The target is a WYL domain-containing protein from Bacillota.

Target sequence: MLRVSNQKDNNDDIKIKRLYADDVGICGKVIIIQNAMNKNVNVKIRYNSKQEILNKEIPPVKIVKFIDKNLFYLISIENGELAYYRINRIIDIKLTKTKSIVSDEDLKLLDIFDYGYHICNRH

Starting minibinder sequence: SSRAEKAARIAYLRQRFLSLYARLQEIAATGSGEAARREIEELYFQMMEVHNEIRSLKQELQEEEEAQQ

The two are predicted to dock like this:
């Protein structure tokens, strides 16, 4: 199972690249998201939903990989609610200078992922 | 009718989300091994897709209400 953390050290970028080396486009987007989480800043995304192209500025809070489906998701918290973006549907992503503002109470929404075998928050 | 259908769909999806989470908690409490890991991963995938559909439907209803004002 692939593990991705919002805490950065020098080896996190290398581990991410190794874990999905056959998907270069996803690798670059994951690195941008990881940098944004490390700096605690929002990202701007252009996102291909099933219905329309969305342009959003969002606080990134977690990356989740589904190993059996080989899918990566960017998790955000928007208006007190979890939001889920499939990374292969992100057309463009870039860092912003806008500080991510997510309350400690809202961050508890990530507890829903506590049952994952090393998907998110644990070693 | 379209609005009523969306509201009914949202209510159904909320119940489905809760059912998926309850099943996930049951497996986490009693299951072990690779089969449990795969089922938990599939349940999370389904929960996230259900929640995304709920958010999309809620946005559609909000836009329709604003267009009528």
């Amino acid at each position: 199972m692939l593990r991705v953390s919002n805490q950065k050290d020098n080896n996190d970028d290398i581990k991410i690249k190794r874990l999905y080396a056959d998907d270069v486009g996803i690798c670059g987007k994951v690195i941008i998201i990881q940098n944004a989480m490390n700096k605690n800043v929002n990202v701007k995304i252009r996102y291909n939903s099933k219905q329309e192209i969305l342009n959003k500025e969002i606080p990134p809070v977690k990356i989740v990989k589904f190993i059996d489906k080989n899918l990566f998701y960017l998790i955000s918290i928007e208006n007190g609610e979890l939001a889920y973006y499939r990374i292969n549907r992100i057309i463009d992503i870039k860092l912003t200078k806008t500080k991510s503002i997510v309350s400690d109470e809202d961050l508890k929404l990530l507890d829903i992922f506590d049952y994952g075998y090393h998907i998110c928050n644990r070693h | 009718s379209s609005r009523a259908e969306k509201a009914a769909r949202i209510a159904y999806l909320r119940q489905r989300f809760l059912s998926l989470y309850a099943r996930l908690q049951e497996i986490a409490a009693t299951g072990s091994g690779e089969a449990a890991r795969r089922e938990i991963e599939e349940l999370y995938f389904q929960m996230m897709e259900v929640h995304n559909e709920i958010r999309s439907l809620k946005q559609e209803l909000q836009e329709e209400e604003e267009a009528q004002q």

All structures and changes in binding described here are predicted by a computational model, and none has been measured.

## Mutant 1: E41M

E41M, in the binder's second helix, is predicted to bind far worse than the starting design. The glutamate lies against target F66 and I67 and hydrogen-bonds to the backbone of I67 and D68. Methionine touches target F66 and Y117 but makes neither bond, and binder R37 loses its salt bridge to target D68. A hydrophobic side chain seems a poor substitute for these polar contacts.

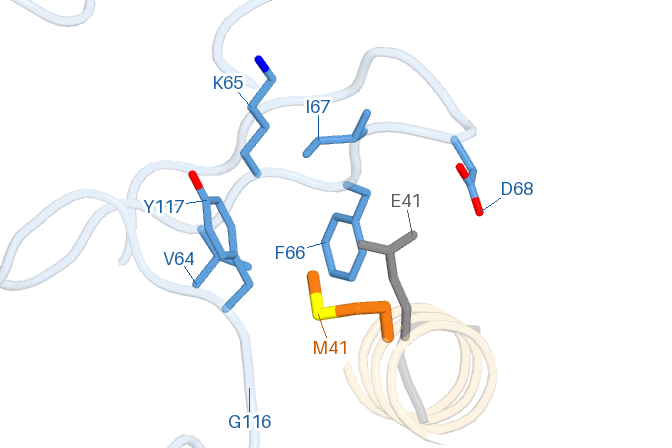
E41M near target F66, I67 and D68, with the old side chain in gray, the new one in orange and target residues in blue. Only one of the repeated predictions is pictured each time, with dashes for its possible hydrogen bonds; the text follows the consensus of the predictions, so the two can differ.

## Mutant 2: E66A

E66A leaves predicted binding essentially unchanged. Near the binder's C-terminus, neither glutamate nor alanine makes a lasting contact with the target. The starting design remains the running best.

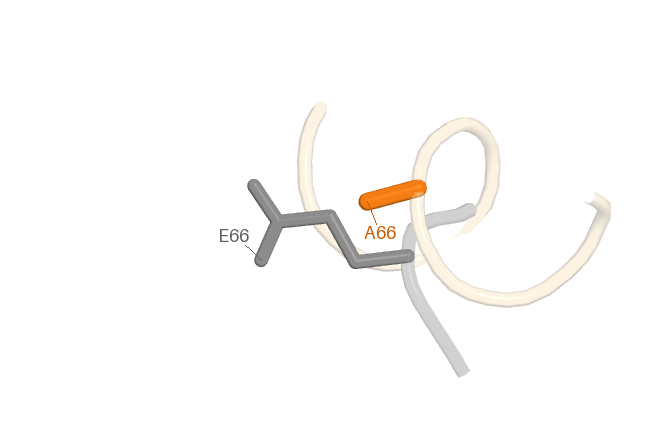
E66A, with no target residue close enough to be drawn.

## Mutant 3: R55Y

R55Y brings a large predicted loss. Late in the second helix, the arginine forms a salt bridge with target E78 and rests against E81 and A83. Tyrosine only grazes this region, and binder H51 loses its hydrogen bonds to target E81 and Y84. The acidic patch probably favors a long, positive side chain, despite the nearby target K56.

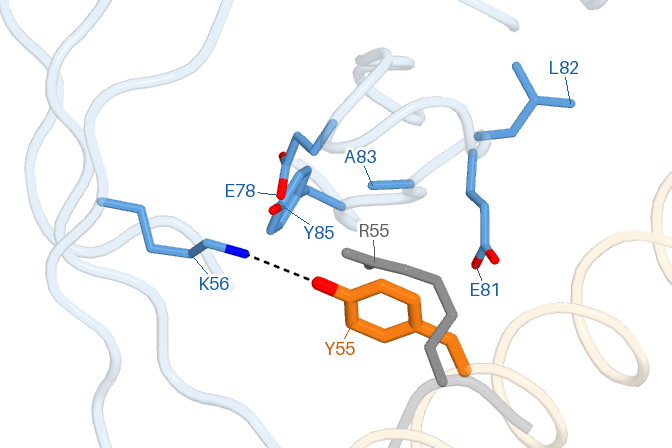
R55Y beside target K56, E78, E81 and A83.

## Mutant 4: N52I

N52I is a better predicted binder and becomes the running best. The asparagine, in the second helix, contacts target Y84 and hydrogen-bonds to its backbone. Isoleucine gives up the bond but keeps the contact. Its nonpolar surface may suit the tyrosine better and cost less to remove from water, although no new contact accounts for the gain.

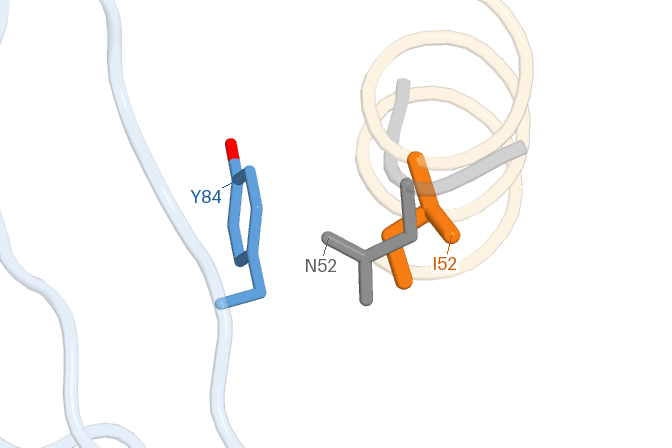
N52I beside target Y84.

## Mutant 5: M48H

Made on the N52I design, M48H is computed to be strongly unfavorable. The methionine sits midway along the second helix, against the target aromatics F66, Y73 and Y84. A rigid, polar ring may fit this cluster poorly, but the model finds no reliable placement for the mutant, so its contacts cannot be interpreted.

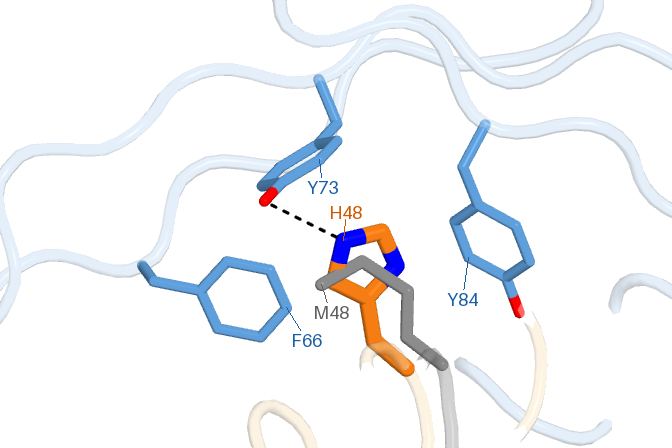
M48H with target F66, Y73 and Y84.

## Mutant 6: M48R

M48R is a much poorer predicted binder than the running best. Arginine still touches target Y73 and Y84 and adds a hydrogen bond to Y73, but it misses F66 and brings a positive charge close to target R86. Binder I52 also loses contact with target Y84. One hydrogen bond apparently cannot compensate for poorer packing and a charge among the aromatic rings.

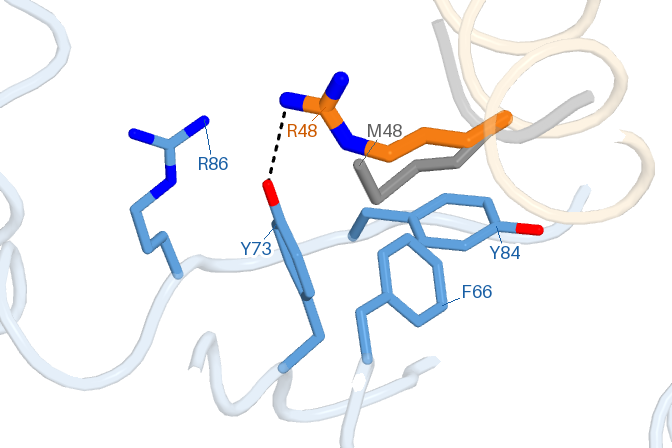
M48R with target F66, Y73, Y84 and R86.

## Mutant 7: E41H

With E41H, predicted binding falls sharply. Histidine retains only the contact with target F66, losing both of the glutamate's backbone hydrogen bonds. In the first helix, binder Y21 and Q25 also lose interactions with target Y115. Removing the like charge beside target D68 does not appear to offset the missing bonds.

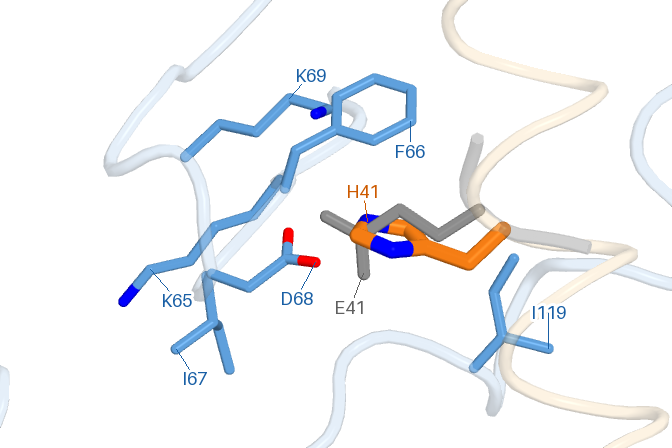
E41H near target F66, I67 and D68.

## Mutant 8: Y44Q

Y44Q is predicted to bind about as well as the running best and is not carried forward. The tyrosine, in the second helix, lies along target I112, F113, Y115 and G116 and hydrogen-bonds to their backbone. Glutamine keeps just the bond to I112 and the contact with F113. Binder Y21 and Q25 leave target Y115, while binder I40 reaches it and binder M47 meets target I112. These new contacts may balance the losses.

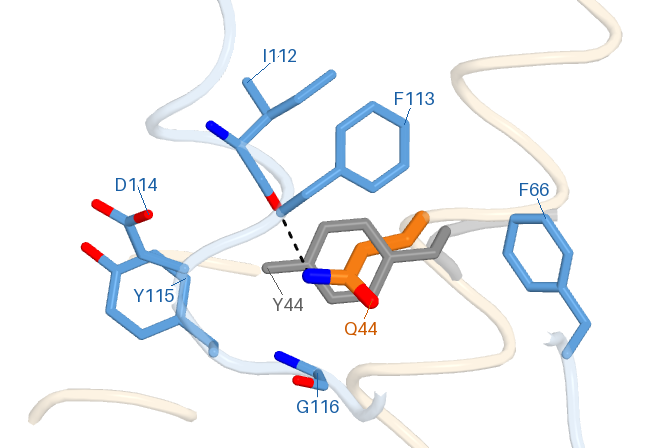
Y44Q near target I112, F113, Y115 and G116.

## Mutant 9: E42R

Reversing a charge in the second helix with E42R makes no appreciable predicted difference, and the running best stands. The glutamate's salt bridge to target K69 disappears, and arginine finds no stable partner. The ion pair seems to contribute little, as is common where water competes for both charges.

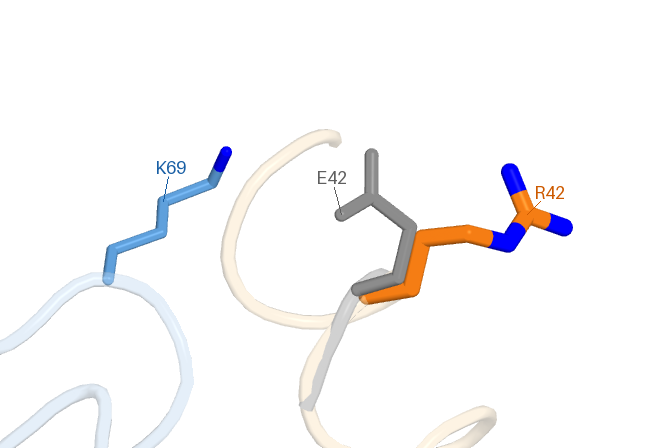
E42R near target K69.

## Mutant 10: F17L

F17L is computed to be neutral and is not kept. In the running best, this first-helix phenylalanine only brushes target I112, and leucine has no persistent contact. New interactions appear elsewhere, including a salt bridge from binder R14 to target E81, without a net benefit.

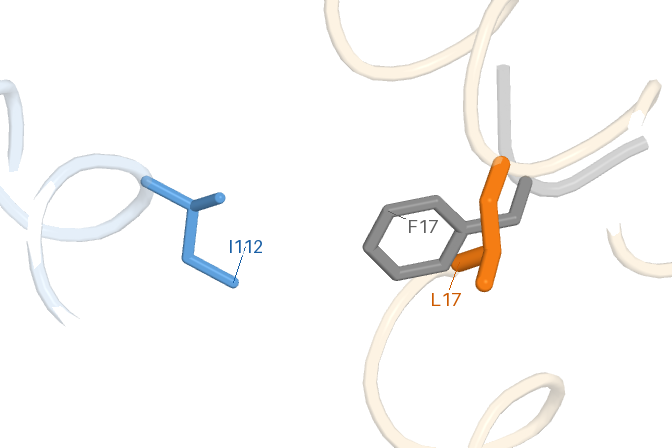
F17L near target I112.

## Mutant 11: Q25N

Q25N is predicted to bind worse. The glutamine, in the first helix, both hydrogen-bonds to target Y115 and rests against it. Asparagine, shorter by one methylene, preserves the bond but not the packing. Binder Y21 also loses target Y115, although binder I40 gains it. The length of the side chain therefore seems to matter alongside its amide.

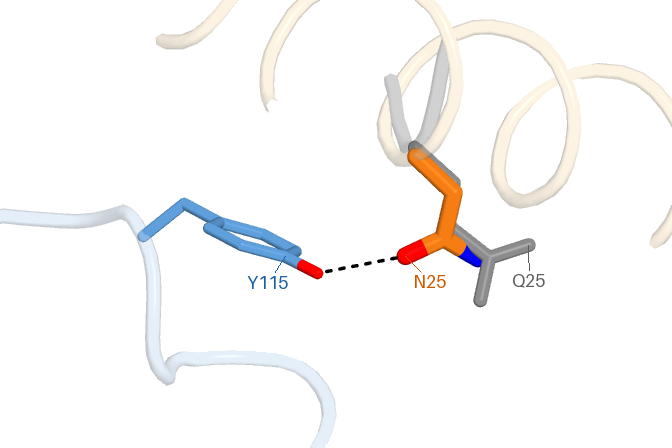
Q25N beside target Y115.

## Mutant 12: E41V

A large predicted loss follows from E41V. Valine touches target K69 in place of F66, I67 and D68, and its side chain cannot form hydrogen bonds. Further along the helix, binder H51 and R55 lose contact with target L82 and A83, respectively. Valine's weak preference for helices may add to the cost of the missing bonds.

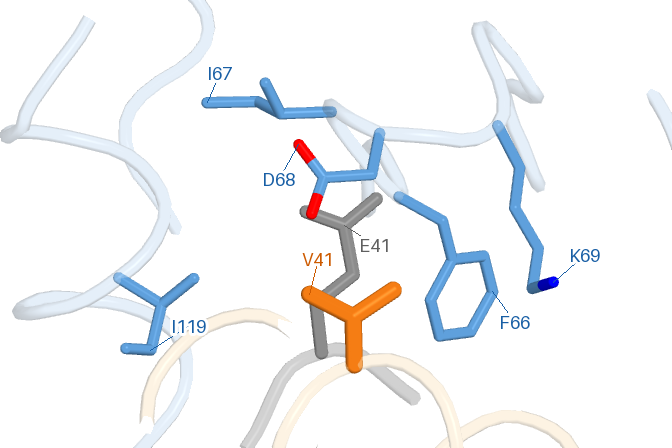
E41V near target F66, I67, D68 and K69.

## Mutant 13: E41D

E41D is a poorer predicted binder, though the loss is milder than with valine. Aspartate preserves the charge, yet it touches only target F66 and makes neither backbone hydrogen bond. The likely explanation is reach: the carboxylate needs glutamate's extra methylene to meet the backbone at target I67 and D68.

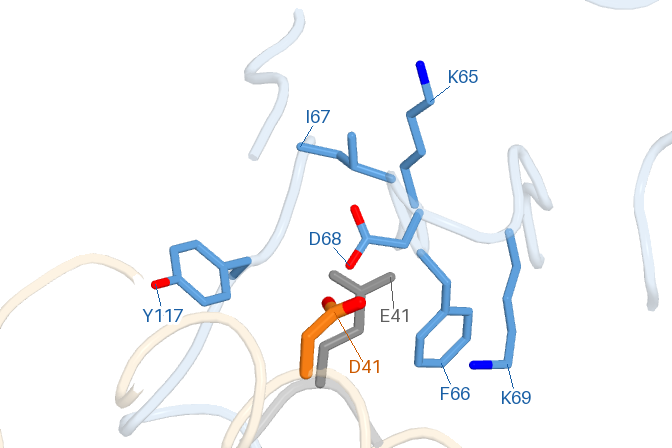
E41D near target F66, I67 and D68.

## Mutant 14: H51Q

H51Q gives a predicted gain, and H51Q/N52I becomes the running best. In the second helix, the histidine touches target L82 and Y84 and hydrogen-bonds to Y84. Glutamine keeps both interactions with Y84 and drops the one with L82. The contacts do not explain the improvement, though a flexible amide might bond with less strain than a ring.

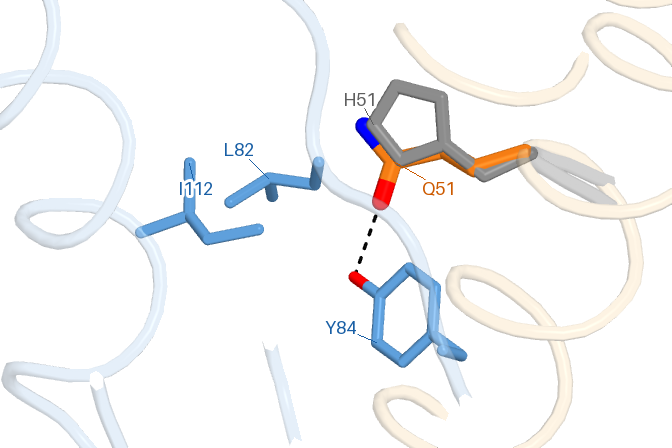
H51Q beside target L82 and Y84.

## Mutant 15: E41H

Repeated on the H51Q/N52I design, E41H is computed to be unfavorable, though less severely than before. Histidine now touches target F66 and D68 and hydrogen-bonds to the backbone of I67. The bond to the D68 backbone is still missing, and binder R37 loses its salt bridge to that residue. Reproducing part of the glutamate's bonding appears insufficient.

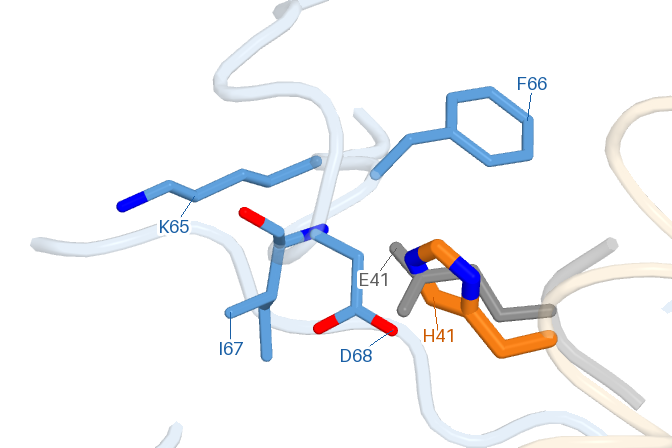
E41H near target K65, F66, I67 and D68.

## Mutant 16: F45M

F45M is predicted to bind much worse than the running best. From the second helix, the phenylalanine spans target F66, K69 and L71, whereas methionine reaches only F66. The salt bridge between binder E42 and target K69 also breaks, but E42R suggests that this matters little. The more probable cause is the loss of a broad, flat ring that covers several residues at once.

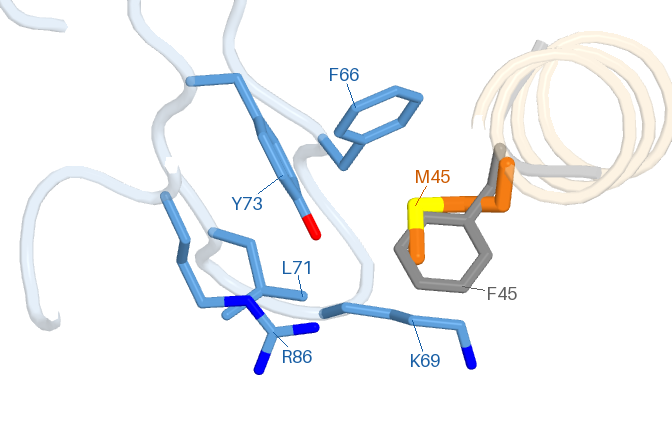
F45M with target F66, K69 and L71.

## Mutant 17: Y44I

Y44I produces a predicted loss. Isoleucine touches target F66 and F113 but makes none of the tyrosine's hydrogen bonds to the backbone of target I112, Y115 and G116. Binder Q25 also leaves target Y115, although that happened in Y44Q without a net penalty. Since the tolerated glutamine kept one backbone bond, hydrogen bonding may matter more here than an aromatic ring.

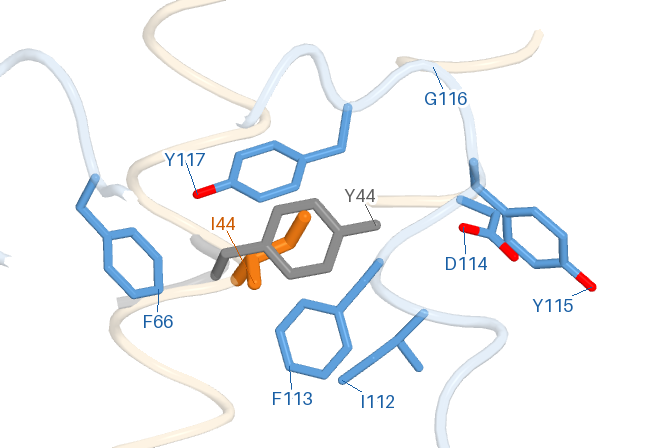
Y44I near target F66, I112, F113, Y115 and G116.

## Mutant 18: M48Q

M48Q is a far poorer predicted binder. Glutamine resembles methionine in length and flexibility and still touches target Y73 and Y84. As with arginine, however, the contact with target F66 disappears, as does that between binder I52 and target Y84. Because glutamine is uncharged, the result suggests that polarity alone is costly in this aromatic cluster.

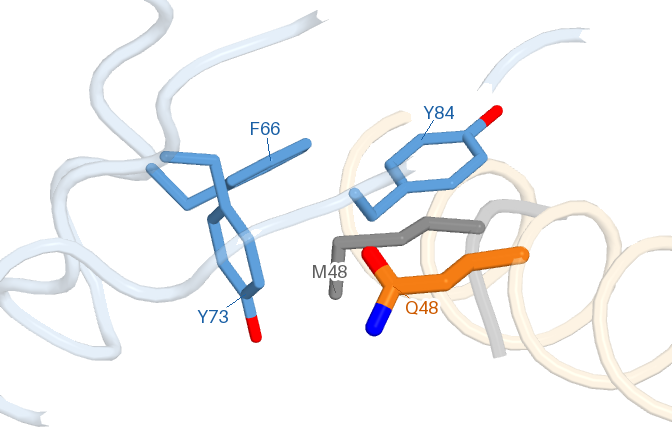
M48Q with target F66, Y73 and Y84.

## The final design and the target's preferences

The best design overall is H51Q/N52I. It has a confidently modelled interface and is predicted to bind far better than the starting design.

Final sequence: SSRAEKAARIAYLRQRFLSLYARLQEIAATGSGEAARREIEELYFQMMEVQIEIRSLKQELQEEEEAQQ

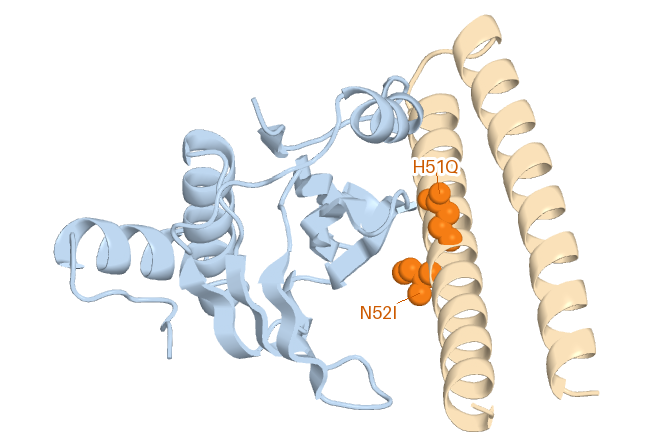
The final complex, with the target in pale blue, the binder in pale orange and the side chains changed by H51Q/N52I as orange spheres.

The predictions favor an interface carried mainly by the binder's second helix. At its center, they favor an aromatic ring at position 45 over target F66, K69 and L71, and a flexible, nonpolar methionine at 48 among target F66, Y73 and Y84. Both retained replacements face target Y84, where a hydrogen-bonding glutamine at 51 and a hydrophobic isoleucine at 52 are preferred to the original residues.

Around this center, the model favors polar side chains with sufficient reach. These are glutamate at 41 for the backbone of target I67 and D68, tyrosine or glutamine at 44 for the backbone around target I112, and arginine at 55 for target E78. From the first helix, glutamine at 25 both bonds to and packs against target Y115. Binder positions 17, 42 and 66 each tolerate the one replacement tried.

The predictions argue against polar or charged residues at 48, exchanging the ring at 45 for methionine, a purely hydrophobic side chain at 44, shortening the amide at 25 and removing the positive charge at 55. They also argue against replacing binder E41, where even aspartate falls short.